Biochemist: Which surface of the target does this minibinder cover? The target is a Variovorax protein, or possibly one domain of it, described as required for attachment to host cells.

Target sequence: MKSQWIVVANASLARIFRQARHGGLEPVEALTHAQSRMHPSELAENDQGGGERDHHDDRFEARNDIRRKEHVRFARALADRLDKGLAAHEFDSLTILAAKPFLGELRQQLSEAVSARIGVALNNDFTALTAADLAQRLQALHATGGVEMHGAS

Starting binder: MKKVFKRTVKNPETGERVPVTLVQDGDSDSVDVYLPDVEASDEERDAILLAGLALAKRLGFKKVFLVKQ

Modelled complex:
Amino acid sequence: MKSQWIVVANASLARIFRQARHGGLEPVEALTHAQSRMHPSELAENDQGGGERDHHDDRFEARNDIRRKEHVRFARALADRLDKGLAAHEFDSLTILAAKPFLGELRQQLSEAVSARIGVALNNDFTALTAADLAQRLQALHATGGVEMHGAS
Amino acid sequence: MKKVFKRTVKNPETGERVPVTLVQDGDSDSVDVYLPDVEASDEERDAILLAGLALAKRLGFKKVFLVKQ
Repeated sequence: MKSQWIVVANASLARIFRQARHGGLEPVEALTHAQSRMHPSELAENDQGGGERDHHDDRFEARNDIRRKEHVRFARALADRLDKGLAAHEFDSLTILAAKPFLGELRQQLSEAVSARIGVALNNDFTALTAADLAQRLQALHATGGVEMHGAS
Repeated sequence: MKKVFKRTVKNPETGERVPVTLVQDGDSDSVDVYLPDVEASDEERDAILLAGLALAKRLGFKKVFLVKQ
């Protein structure tokens, strides 16, 4: 019997579920990364002479770079957790549902062993869905994925 | 080396054929399926991506990344 993990994630939150045989979802773990939501007031003021337009643009770019670095750190933390789960034989396959920029970063951080277990990935942020709503969405994905019943004849 | 496949899938709500692009990295069993920027509801876009998933499975790909705008 194959154990499937379902990961829903964005740049600051990930929820990992185990899919039961009847299609229900059992929570395994949730990971958070508060630094991914860094408040603008925590960016250093880099303005030396006043409100020049160039300083304003540099400040926004610096803030975005810091947020990207925290998003990368979170993606690595999630990838490390998936490595540990695979090594402990907690899952055989993965479905990943993650916000578009974060899914790209996560793909870069995943080990080859974990990446080989991905069946389907979708760039959508489902972190706010209930487990029941998520299970319903997964049922649609698996039905479209062409699971055939041998008993149909 | 990346291989690019251009196909169409049927929009289940309108019957319209929608172009999708599948990108395979080398000879892997993995494919990225890209939805073009179409004017459609989120539900309609999801249905088109699911049709793209079905197409990728019929083509024999085992790992499918569905890329929504």

Structural biologist: It covers an exposed strand edge and the helices beside it. The binder's fourth strand pairs with the target's backbone at G119, A121 and N123, while its first helix lies against target V120, L122 and L141. All structures and binding effects here are computed, so read them as predictions rather than measurements.

Biochemist: Taking the starting binder as our working design, does F65->V leave binding unchanged?

Structural biologist: No, predicted binding goes down. F65, on the binder's fourth strand, rests against target R107, I118 and A121. Valine suits a strand but probably lacks the reach to cover that patch, and the mutant has no reliable docking position. F65 stays.

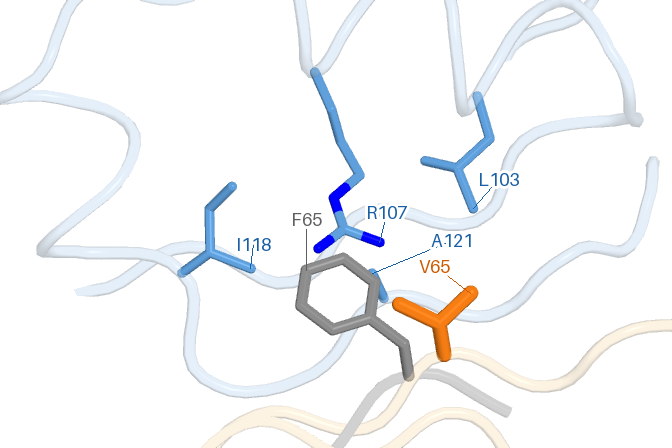
F65->V near target R107, I118 and A121, with the old side chain gray, the new one orange and target residues blue. Dashes in these pictures mark polar contacts in a single prediction; the text goes by what most predictions agree on, which may be fewer bonds.

Biochemist: Quick sanity check on D32->F: gain, loss, or wash?

Structural biologist: A predicted loss. D32, on the binder's third strand, forms a salt bridge with target R107. Phenylalanine cannot supply the negative charge, which may be why the model cannot place this mutant with confidence. We keep D32.

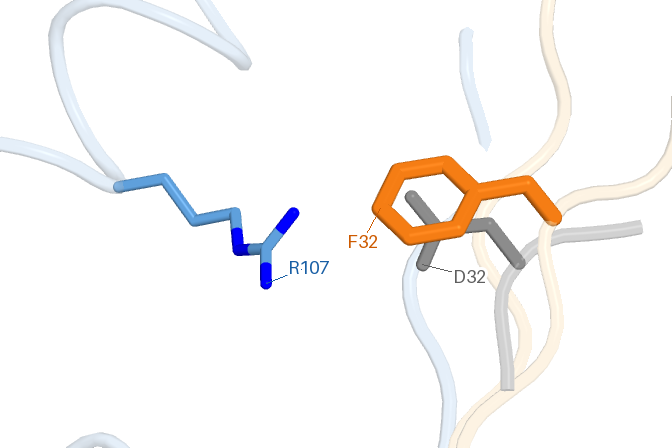
D32->F beside target R107.

Biochemist: What would you expect from K63->E?

Structural biologist: Weaker binding, likely. K63, on the binder's fourth strand, hydrogen-bonds to target S115 and lies against I118. Glutamate reverses the charge and offers less hydrocarbon for I118, and either could matter. The mutant's placement is uncertain, so we leave it behind.

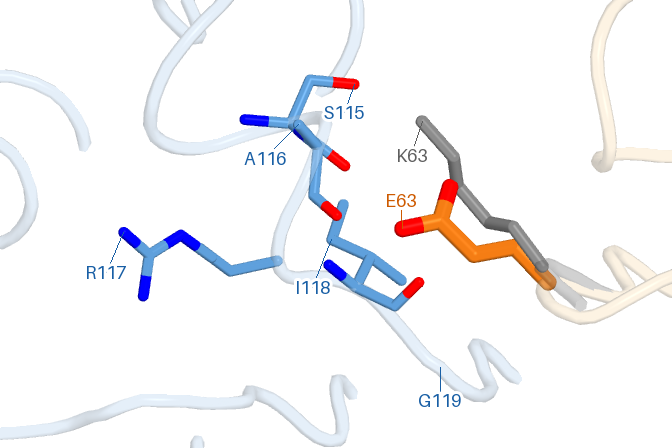
K63->E, overlaid on the working design's pose, near target S115 and I118.

Biochemist: Would L50->H be worth keeping?

Structural biologist: Yes, predicted binding improves. L50, on the binder's first helix, simply leans on target L141. Histidine keeps that contact, adds one with H142, and hydrogen-bonds to the backbone of L141 and A143. A polar ring plausibly suits the end of this target helix, where backbone groups are free to take partners. H50 joins the working design.

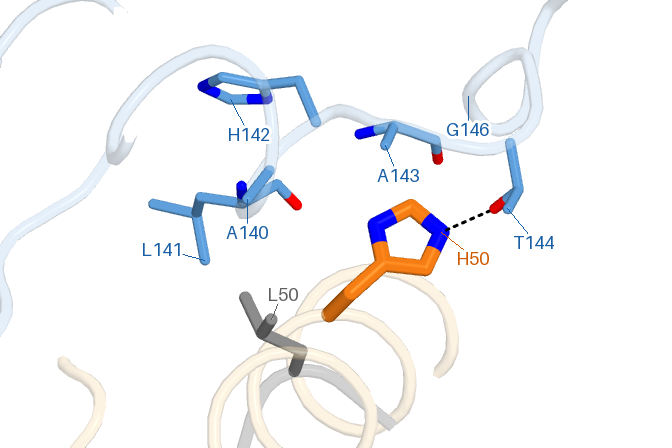
L50->H beside target L141, H142 and A143.

Biochemist: Do D32->Q and V64->L together leave binding unchanged?

Structural biologist: No, computed binding drops sharply, with no dependable pose. Glutamine lacks the charge that binder D32 offers target R107. Binder V64 pairs with target G119 and A121 through its backbone, which leucine could also do, though it favors strands less. I cannot divide the blame, and neither is kept.

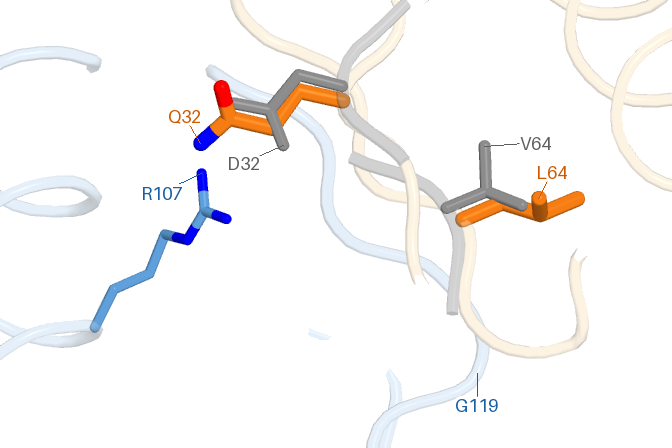
D32->Q and V64->L, overlaid on the working design's pose, with target R107 and G119.

Biochemist: And D32->G with F65->K: gain, loss, or wash?

Structural biologist: A large predicted loss, and the docking is unresolved. Both binder positions normally meet target R107. Glycine removes its salt-bridge partner, while lysine replaces the neighboring ring with a positive charge that could repel it. The working design stands.

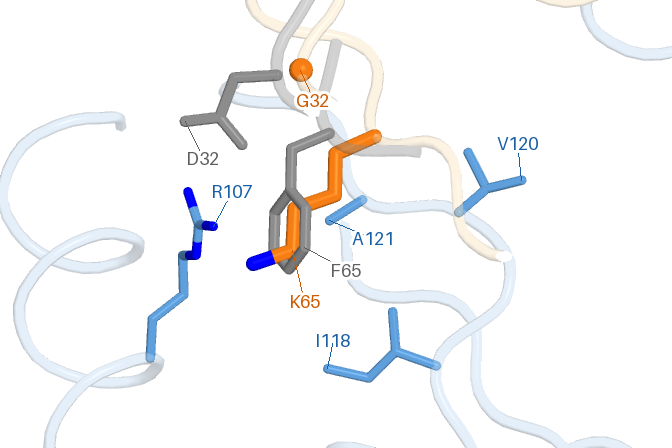
D32->G and F65->K, overlaid on the working design's pose, near target R107, I118 and A121.

Biochemist: What should I expect from D42->N plus K68->V?

Structural biologist: Much stronger binding, probably. On the binder's first helix, D42 has no steady target contact, whereas N42 touches target R137, and binder D46 now settles against R137 and A140. On the fourth strand, V68 gives up lysine's hydrogen bond to target N124 but keeps the backbone bond to N123. Valine may steady the strand while asparagine helps seat the helix, though neither is tested alone. Both enter the working design.

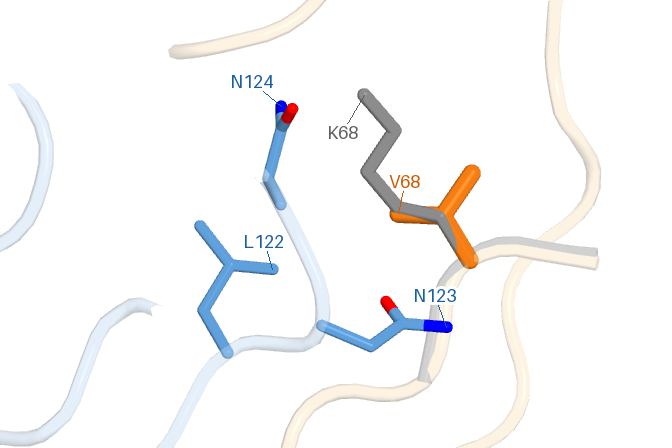
K68->V beside target L122, N123 and N124.

Biochemist: Would P12->K with F65->M be worth adopting?

Structural biologist: No, predicted binding declines steeply. P12, in a binder loop, only grazes target V147, and lysine finds no lasting partner. M65 retains target A121 but trades R107 for L103, and binder H50 stops packing against target L141. A flexible chain may be a poor substitute for a flat ring, although losing proline could also contribute.

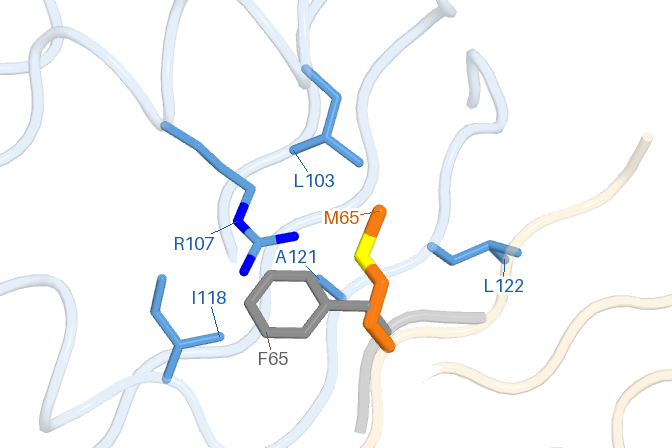
F65->M among target L103, R107 and A121.

Biochemist: Does D46->E with F65->D leave binding unchanged?

Structural biologist: No, modeled binding falls a long way, and no convincing complex emerges. Binder D46 now forms a salt bridge with target R137; glutamate keeps the charge but lengthens the reach. Aspartate at 65 removes the ring from target R107 and A121 and brings charge to a largely nonpolar patch. Either could hurt, and we keep neither.

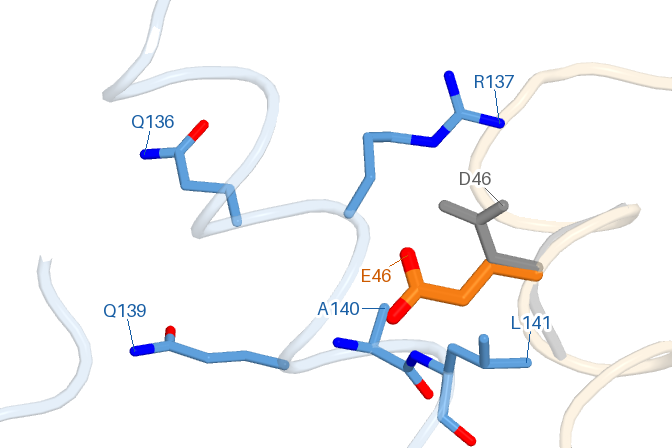
D46->E, overlaid on the working design's pose, near target R137 and A140.

Biochemist: Quick check on D32->Y with V68->A: gain, loss, or wash?

Structural biologist: A heavy predicted loss, with the binder's position left in doubt. Tyrosine cannot replace the charge pairing with target R107. Alanine could still make V68's backbone bond to target N123, but it is a poorer strand former. Their effects cannot be separated, and both are dropped.

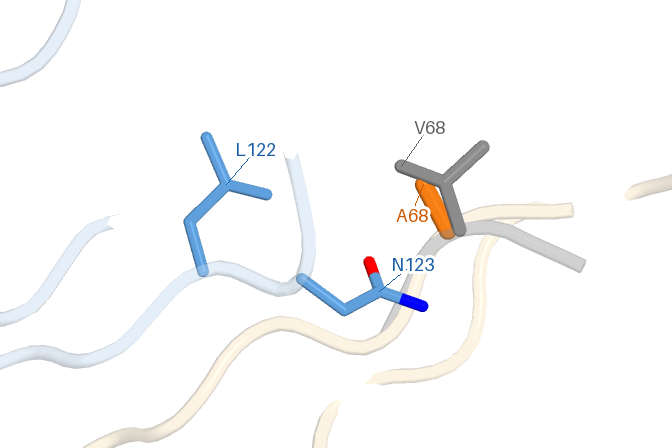
V68->A, overlaid on the working design's pose, beside target L122 and N123.

Biochemist: What would you expect from F65->W and L66->V together?

Structural biologist: Much weaker binding, likely. Tryptophan keeps target R107 and A121 and also reaches L103, L110 and I118. V66 still touches target L122 and pairs with A121, but loses L66's backbone bond to N123. The binder shifts: D46 bonds to target N124, A54 meets T144, and K63 bonds to the backbone of A116, while N42 and D46 lose their packing on the R137 helix. The new contacts apparently fail to repay that disruption, so we keep neither mutation.

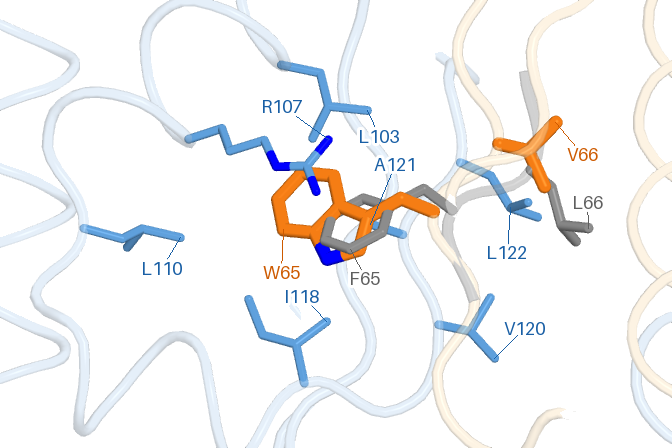
F65->W and L66->V among target L103, R107, L110, A121 and L122.

Biochemist: Would N42->W with K63->N be worth keeping?

Structural biologist: No, computed binding is far poorer, and there is no trustworthy pose. Tryptophan might crowd the spot where binder N42 meets target R137. Asparagine is short and polar, so it may lose the contact K63 makes with target I118. Either could be responsible.

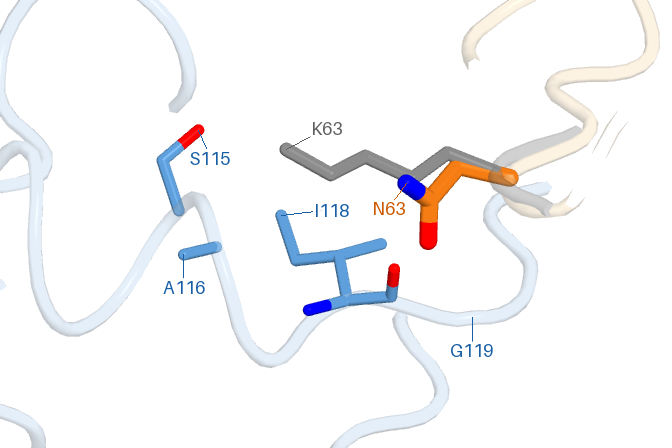
K63->N, overlaid on the working design's pose, near target A116 and I118.

Biochemist: Does F65->L alone leave binding unchanged?

Structural biologist: No, predicted binding goes down a great deal, and the model cannot settle on a placement. Leucine is hydrophobic too, but lacks the flat face that F65 presents to target R107 and A121. That suggests shape matters here as well as greasiness. F65 remains.

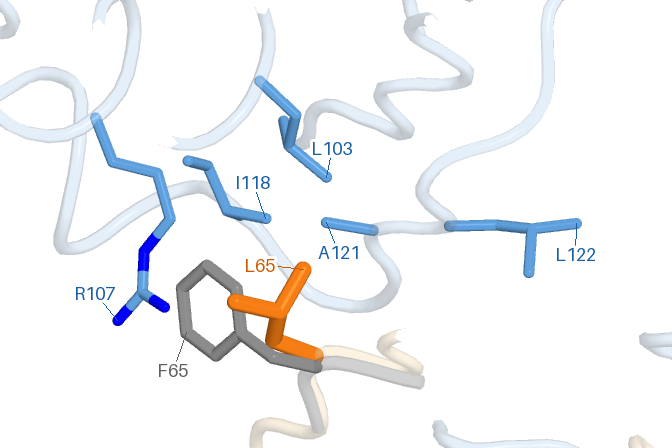
F65->L near target R107 and A121.

Biochemist: How about L66->E: gain, loss, or wash?

Structural biologist: A large computed loss, without a credible docked arrangement. Binder L66 pairs with the backbone of target A121 and N123 while its side chain lies against L122. Glutamate would put a charge against that nonpolar surface, probably at a high cost in shed water. We retain leucine.

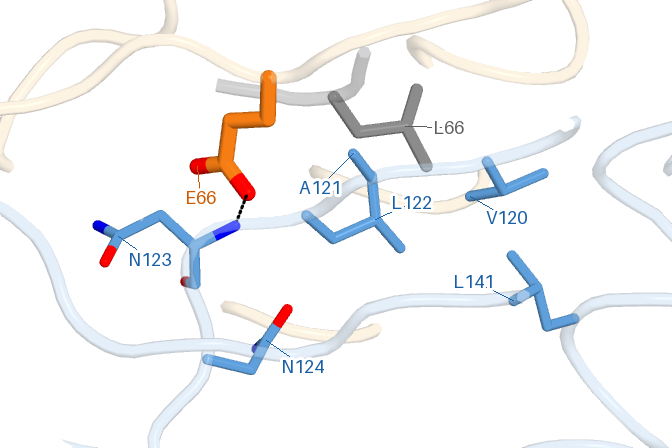
L66->E near target A121, L122 and N123.

Biochemist: What do you expect from P12->Q with L66->Y?

Structural biologist: Probably much weaker binding, and the pose is unreliable. Binder P12 just brushes target V147, though proline may help shape its loop. Tyrosine may be too bulky for leucine's place against target L122. The pair does not isolate either explanation, and neither mutation carries forward.

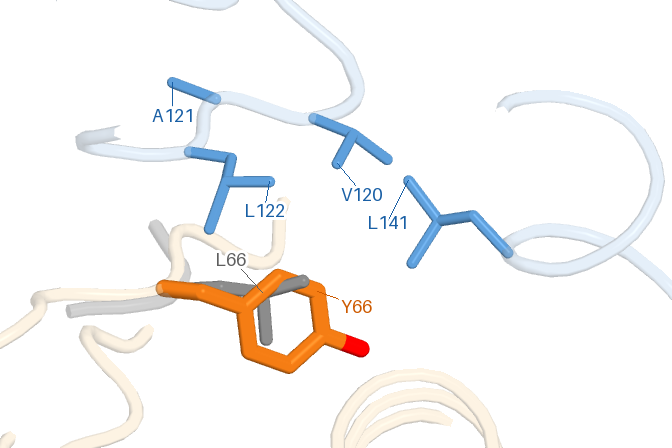
L66->Y, overlaid on the working design's pose, near target V120, L122 and L141.

Biochemist: Would T8->S with K63->I be worth adopting?

Structural biologist: Yes, predicted binding improves greatly. Position 8, on the binder's first strand, has no steady target contact as either residue. In the working design K63 touches only target I118; isoleucine covers A116 as well, and binder L66 gains contact with target V120. A nonpolar, strand-favoring residue at 63 is a plausible explanation, consistent with the glutamate and asparagine results, but S8 could contribute indirectly. Both join the working design.

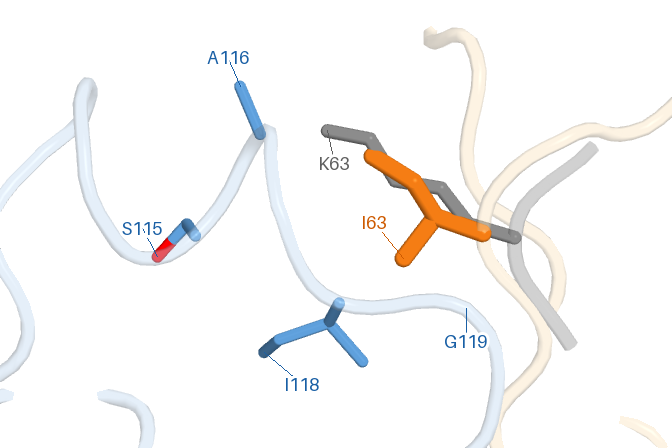
K63->I beside target A116 and I118.

Biochemist: Do D32->T and L66->N leave binding unchanged?

Structural biologist: No, modeled binding drops substantially, and the docking becomes uncertain. Threonine gives up the salt bridge to target R107, and asparagine puts a polar group where binder L66 covers target V120 and L122. Both look costly, and neither is kept.

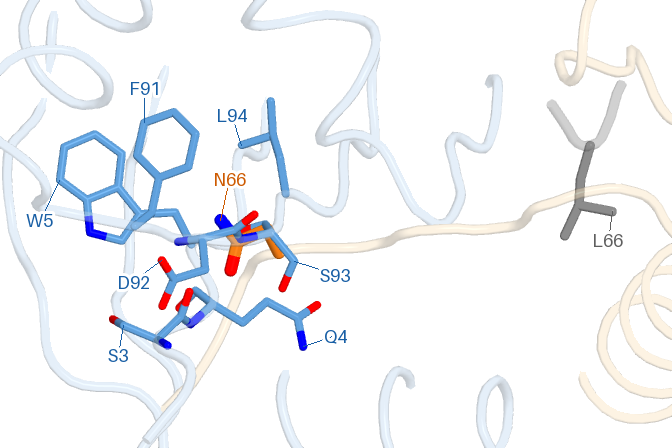
L66->N, overlaid on the working design's pose, with target W5, F91 and L94 among the residues drawn.

Biochemist: Quick check on F65->H with V68->T: gain, loss, or wash?

Structural biologist: A large predicted loss, with no well-defined complex. Histidine offers target R107 and A121 a smaller, more polar ring than F65. Threonine resembles V68 in shape and could keep its backbone bond to target N123. I suspect the histidine more, but cannot separate them. The working design stays as it is.

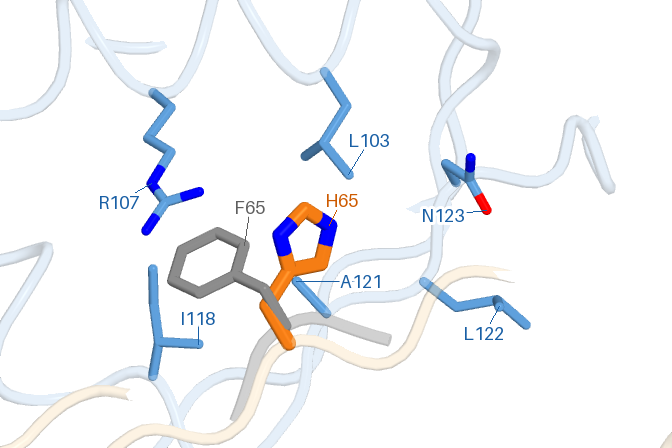
F65->H, overlaid on the working design's pose, near target R107 and A121.

Biochemist: What would you expect from F65->L now that the binder carries S8 and I63?

Structural biologist: Much weaker binding is predicted again, and the placement remains doubtful. F65 still rests on target R107 and A121, and the changes elsewhere apparently cannot make up for its ring. We keep it.

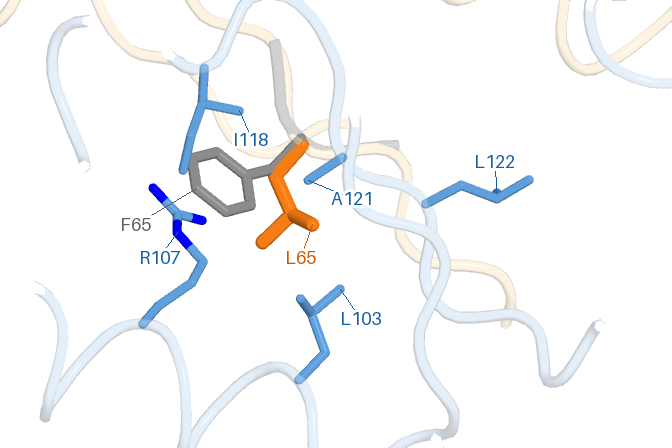
F65->L beside target L103, R107 and A121.

Biochemist: Which design comes out best overall?

Structural biologist: The one carrying T8->S, D42->N, L50->H, K63->I and K68->V. It is predicted to bind far better than the starting binder, with a confidently modeled interface.

Final sequence: MKKVFKRSVKNPETGERVPVTLVQDGDSDSVDVYLPDVEASNEERDAILHAGLALAKRLGFKIVFLVVQ

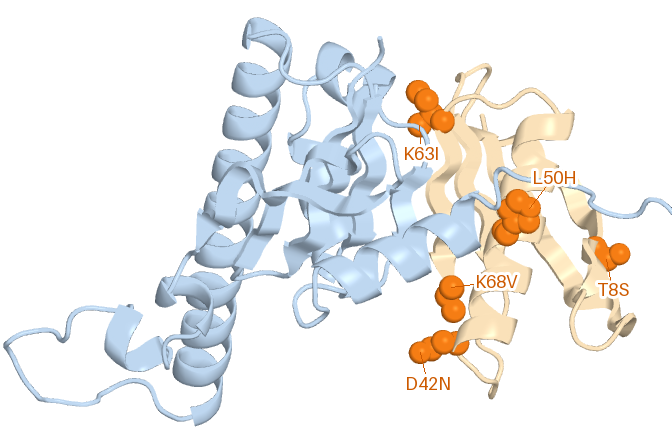
The whole final complex, with the target pale blue, the binder pale orange and side chains that differ from the start as orange spheres.

Biochemist: So what does this target want from a binder?

Structural biologist: The predictions favor a strand whose backbone, at binder positions 64, 66 and 68, pairs with target G119, A121 and N123. Along it they favor nonpolar side chains of the right shape: I63 against target A116 and I118, F65 against R107 and A121, and L66 against V120 and L122. Binder D32 supplies a negative charge for target R107.

On the binder's helix, they favor L49 and L53 covering target L122, V120 and L141, with H50 hydrogen-bonding to the backbone of L141. N42 and D46 meet target R137, the aspartate through a salt bridge. Support for N42, I63 and V68 comes from paired mutations, so their individual value is less certain.

The predictions argue against removing the charge at 32, putting glutamate at 63 or 66, or replacing F65, even with another hydrophobic residue. They also caution against extra bulk that gains local contacts while the rest of the interface slips.